Antibody variable domains against an archaeal molybdopterin converting factor

The target is molybdopterin converting factor subunit 1, from Archaea.

Target sequence: MRVQVKLFASYREVVGVRQLAWTLRDGETLGALVDAVVDAYPRLRGHRDTMFLAVNRAYAQPDVVLRDGDEVALLPPVSGGFE

Starting antibody Fv: VH: EVQLVQSGAEVKKPGASVKVSCKASGYIIALYSTYWVRQAPGQGLEWIGEIFAGVNLKNFNEKFKSRATLTVDTSTSTAYLELSSLRSEDTAVYYCARYGNDVYWGQGTLVTVSS VL: DIQMTQSPSSLSASVGDRVTITCKASQNVLRSVAWFQQKPGKAPKGLIRSASTLESGVPSRFSGSGSGTDFTLTISSLQPEDFATYYCQQQYSDEDTFGQGTKVEIK

Every structure and binding effect described here is a computed prediction, not a measurement.

Round 1 swaps F to V at VH position 52 and Y to W at VL position 92, numbering each chain sequentially. Predicted affinity is far lower than for the starting design, which remains the reference. In the reference, VH F52 rests against target A54, R57, A58 and Y59, while VL Y92 lies on target Q19 and makes a backbone hydrogen bond with target K6. The variant cannot be placed reliably, but valine plausibly covers too little of the ring's patch.

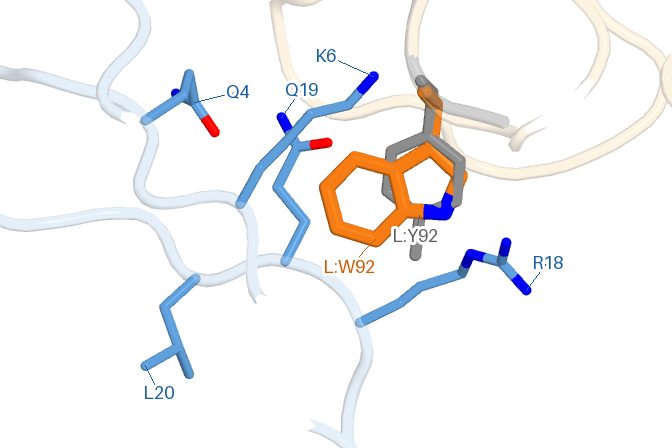
VL Y92W, overlaid on the reference pose near target K6, R18 and Q19, with old side chains gray, new ones orange and target residues blue in all close-ups. Dashes in these pictures mark polar contacts in a single prediction; the text counts only contacts that most of the models share.

Round 2 changes VL with R to K at position 49, D to T at 94 and D to S at 96. It underperforms in silico. Framework residue VL R49 pairs with target D70, VL D94 with target R12 and R18, and VL D96 with target R57. No dependable pose emerges, though removing two acids that face arginines is a likely cost.

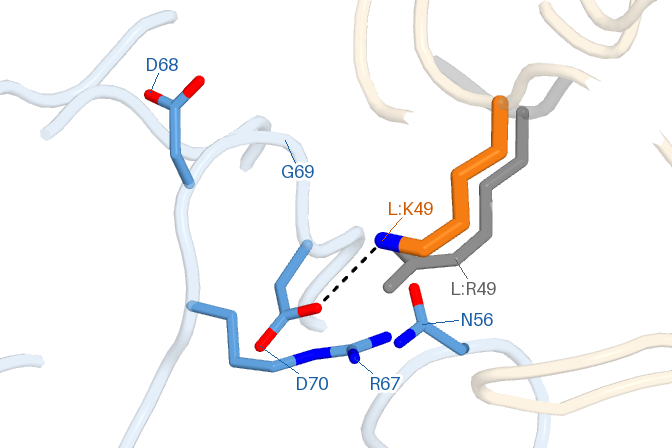
VL R49K near target N56, R67 and D70.

Round 3 combines L to V at VH position 31, G to T at VH 100 and Y to R at VL 92, and ranks far lower. In the reference, VH L31 and G100 bond backbone to backbone with target Y59 and N56, respectively. The new pose is uncertain. Branched side chains might strain those bonds, and arginine near target K6 might be repelled.

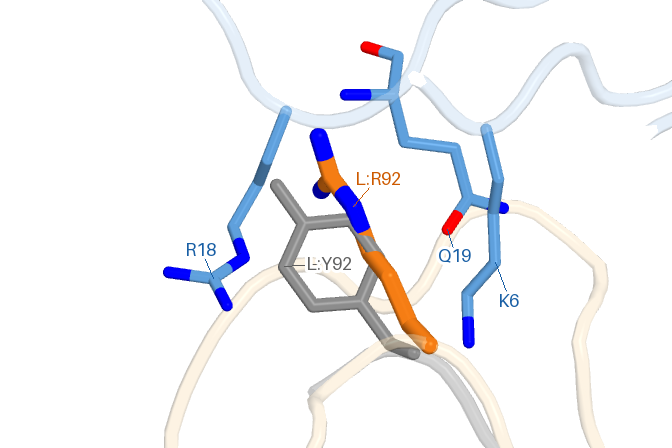
VL Y92R, overlaid on the reference pose near target K6, R18 and Q19.

Round 4 makes three VH swaps: Y to R at position 32, V to T at 55 and N to H at 56. They are predicted to impair binding severely. The original residues touch target A58, target F52 and Y59, and target V78, respectively. That largely nonpolar surface may suit added polarity poorly, but there is no trustworthy pose to check.

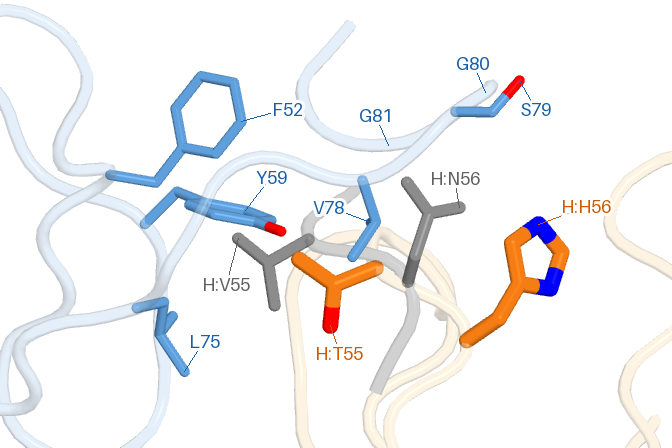
VH V55T and N56H near target F52, Y59 and V78.

In round 5, VH takes Y to L at position 32, F to D at 52 and L to F at 57. The set is predicted to be strongly deleterious. VH L57 normally leans on target F8, and the variant's contacts are unresolved. Putting a charge where the VH F52 ring sat is one plausible penalty.

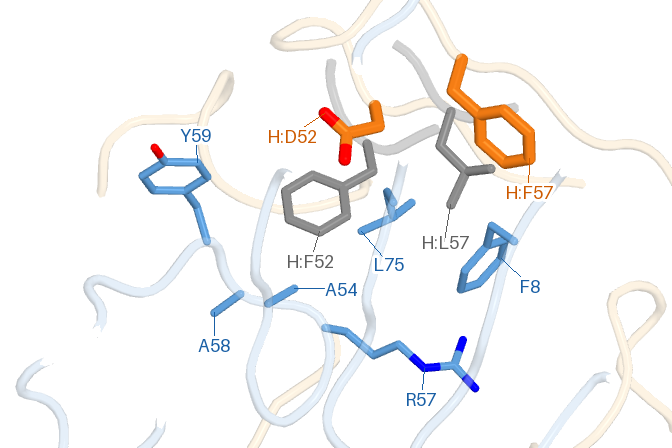
VH F52D and L57F, overlaid on the reference pose near target F8, R57 and Y59.

Round 6 pairs F to H at VH position 52 with G to M at VH 54, and ranks much lower. VH G54 only grazes target F52. With no reliable pose, the cause is open: histidine may be too polar, or methionine too long for the gap.

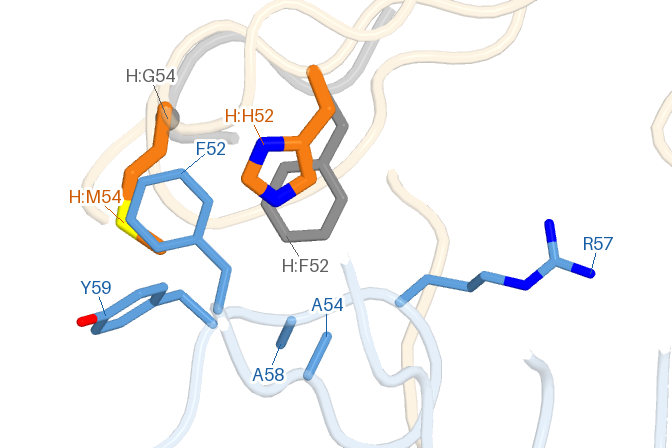
VH F52H and G54M, overlaid on the reference pose near target F52, A54 and Y59.

Round 7 swaps G to A at VH position 54 and V to A at VH 55. Predicted affinity is far higher, and this variant becomes the reference. Both alanines sit against target F52, while VH position 55 gives up target Y59. VH F52 also trades target Y59 for target F52. Two small side chains seem to let this CDR-H2 loop settle around the target's ring, though their contributions cannot be separated.

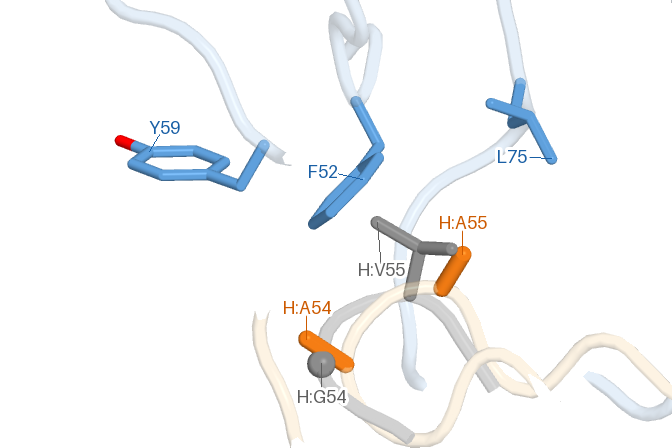
VH G54A and V55A near target F52, Y59 and L75.

Round 8 brings Y to W at VH position 32 and N to Y at VH 59. The variant underperforms the new reference in silico. Tryptophan keeps the contact with target A58, the new tyrosine reaches target F8, and VH S33 gains packing against target R57. These added contacts do not explain the decline.

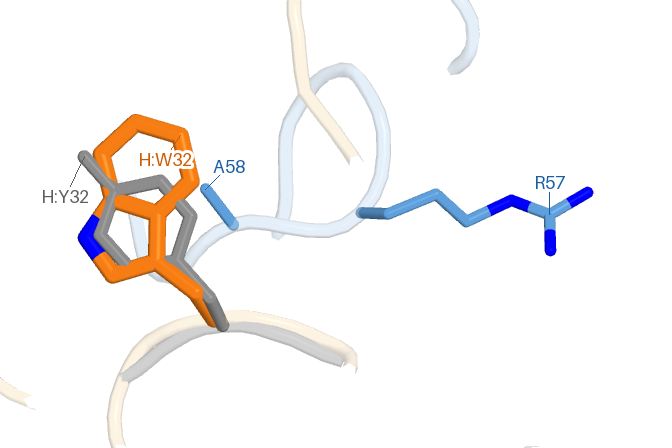
VH Y32W near target R57 and A58.

Round 9, with Y to S at VH position 32 and D to G at VL 96, ranks lower. Serine only brushes target R57 and A58, and glycine loses the salt bridge to target R57. As in round 2, removing this acid accompanies a predicted loss, but the missing ring could also matter.

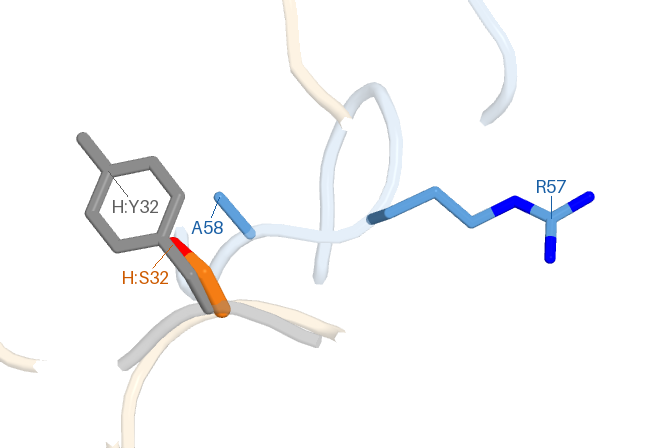
VH Y32S near target R57 and A58.

Round 10 introduces S to V at VH position 33 and T to V at VL 53. The pair is predicted to improve binding and is carried forward. VH V33 keeps the backbone bond to target R57 and adds packing, plausibly because arginine's stem offers a nonpolar surface. VL position 53 hardly meets target D68 and G69 before or after. The contacts point to the VH swap, without isolating it.

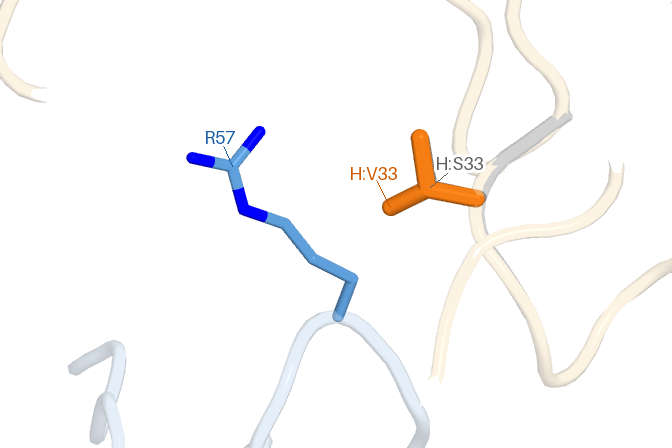
VH S33V beside target R57.

Round 11 combines L to F at VH position 57, Y to A at VH 99 and L to Q at VL 30. It outperforms the reference in silico and replaces it. VH F57 keeps leucine's partners, target F8 and L75, and VH A99 still touches target R57. VL Q30 exchanges packing on target Q4 and Q19 for a hydrogen bond to target R2, perhaps a better match for this polar strand. VL Y92 gains a backbone bond to target Q19, while VH Y35 and VL S32 lose their bonds to target R57 and Q19. No swap earns sole credit, but VH F57 looks tolerable despite round 5.

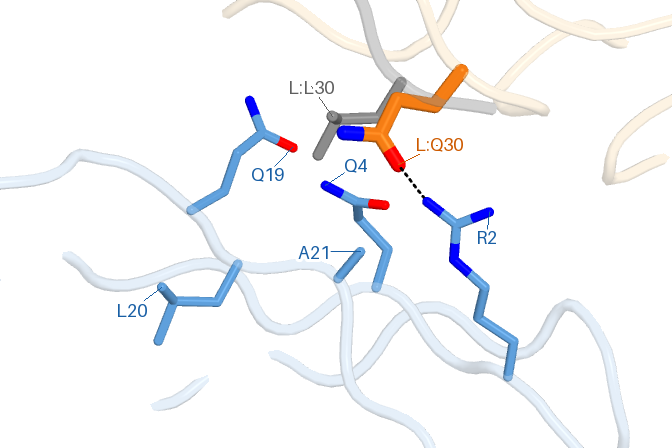
VL L30Q near target R2, Q4 and Q19.

Round 12 swaps F to M at VH position 57 and D to E at VL 94. The pair is predicted to be neutral, so the reference stays. Methionine still meets target F8 and L75, and glutamate still bridges target R12 and R18. Chemical class may matter more than exact shape at these sites.

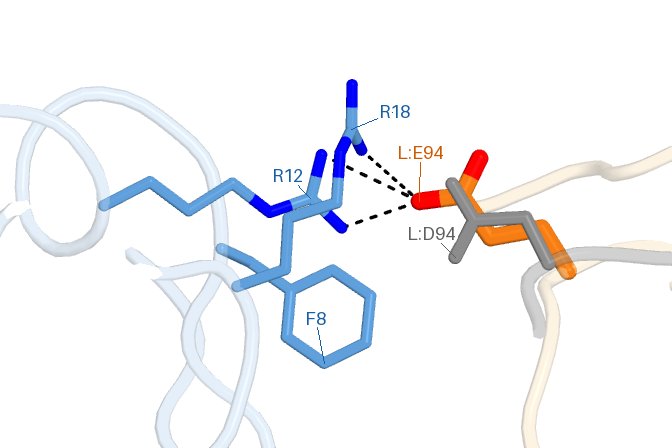
VL D94E near target F8, R12 and R18.

With Y to M at VH position 32 and F to E at VH 52, round 13 has far lower predicted affinity. The two rings normally cover target F52, A54, R57 and A58 between them. The pose is unreliable, but as in round 5, a nearby arginine apparently does not make an acid a good substitute for VH F52.

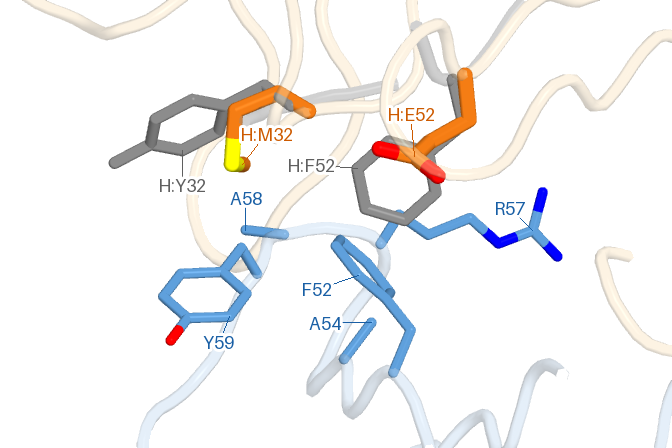
VH F52E and Y32M, overlaid on the reference pose near target F52, R57 and A58.

Round 14 tries A to D at VH position 99 and Y to A at VL 92, and is predicted to impair binding. The aspartate gains a salt bridge to target R57, and VL Q30 picks up target Q4. However, VL A92 scarcely reaches target K6 and Q19, and VH G100 loses its backbone bond to target N56. The lost contacts appear to outweigh the new ones.

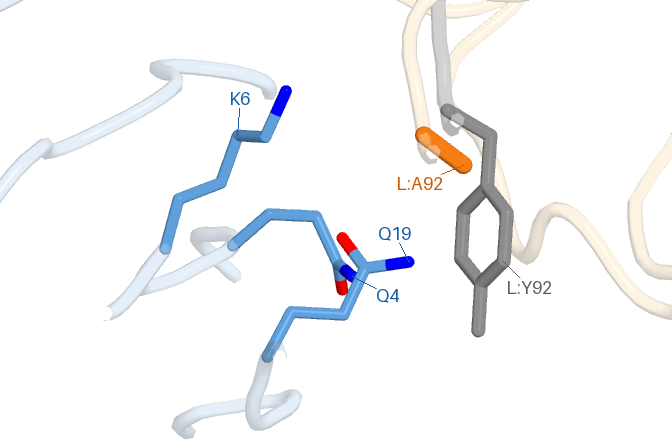
VL Y92A near target Q4, K6 and Q19.

Round 15 swaps F to G at VH position 52 and N to D at VH 101. It ranks far lower. Glycine replaces the ring's packing with a backbone bond to target Y59, and VH A54 and A55 gain contacts there too. VH D101 keeps its bond to target N56 and bridges target R67, but sits near the like charge of target D70. VH L31 loses packing on target Y59, and VL Q91 and Y92 lose backbone bonds to target R57 and K6, suggesting that the disturbance spreads across both chains.

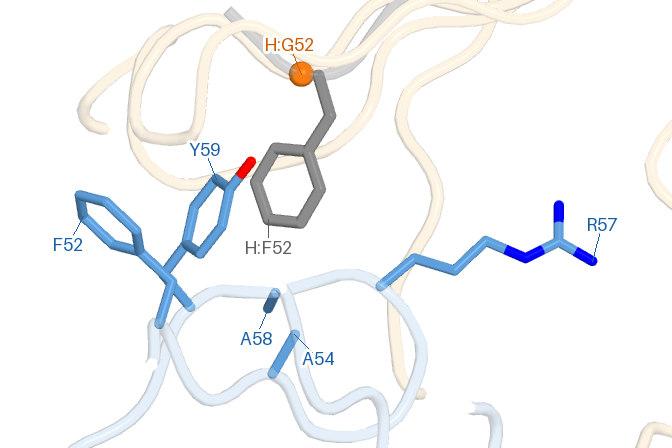
VH F52G near target F52, A54, R57 and Y59.

The best design is the round 11 reference, with far higher predicted affinity than the start and a confidently modelled interface. It carries the swaps from rounds 7, 10 and 11.

Final sequence: VH: EVQLVQSGAEVKKPGASVKVSCKASGYIIALYVTYWVRQAPGQGLEWIGEIFAAANFKNFNEKFKSRATLTVDTSTSTAYLELSSLRSEDTAVYYCARAGNDVYWGQGTLVTVSS VL: DIQMTQSPSSLSASVGDRVTITCKASQNVQRSVAWFQQKPGKAPKGLIRSASVLESGVPSRFSGSGSGTDFTLTISSLQPEDFATYYCQQQYSDEDTFGQGTKVEIK

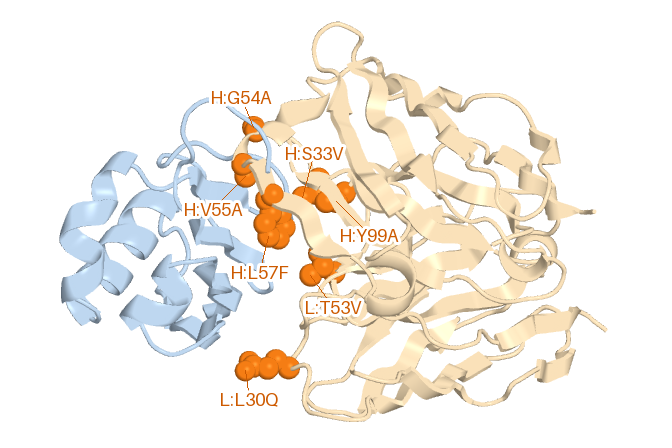
The final complex, with the target pale blue, the binder pale orange and side chains that differ from the start as orange spheres.

The predictions favor a binder built around target N56 to Y59, especially R57. That arginine takes acids at VH 50 and VL 96, nonpolar packing from VH V33 and A99, and a backbone bond from VH V33. Backbone bonds from VH L31 and G100 hold the flanks. The neighboring nonpolar surface favors phenylalanine at VH 52, alanines at VH 54 and 55, and phenylalanine or methionine at VH 57. On the polar side, the predictions favor either acid at VL 94 for target R12 and R18, and are compatible with glutamine at VL 30 for target R2.

They disfavor replacing VH F52, VH Y32 or VL Y92, removing the acids at VL 94 and 96, and gaining a salt bridge at the expense of packing and backbone bonds. Every round changes several residues, so these preferences are inferences from combinations.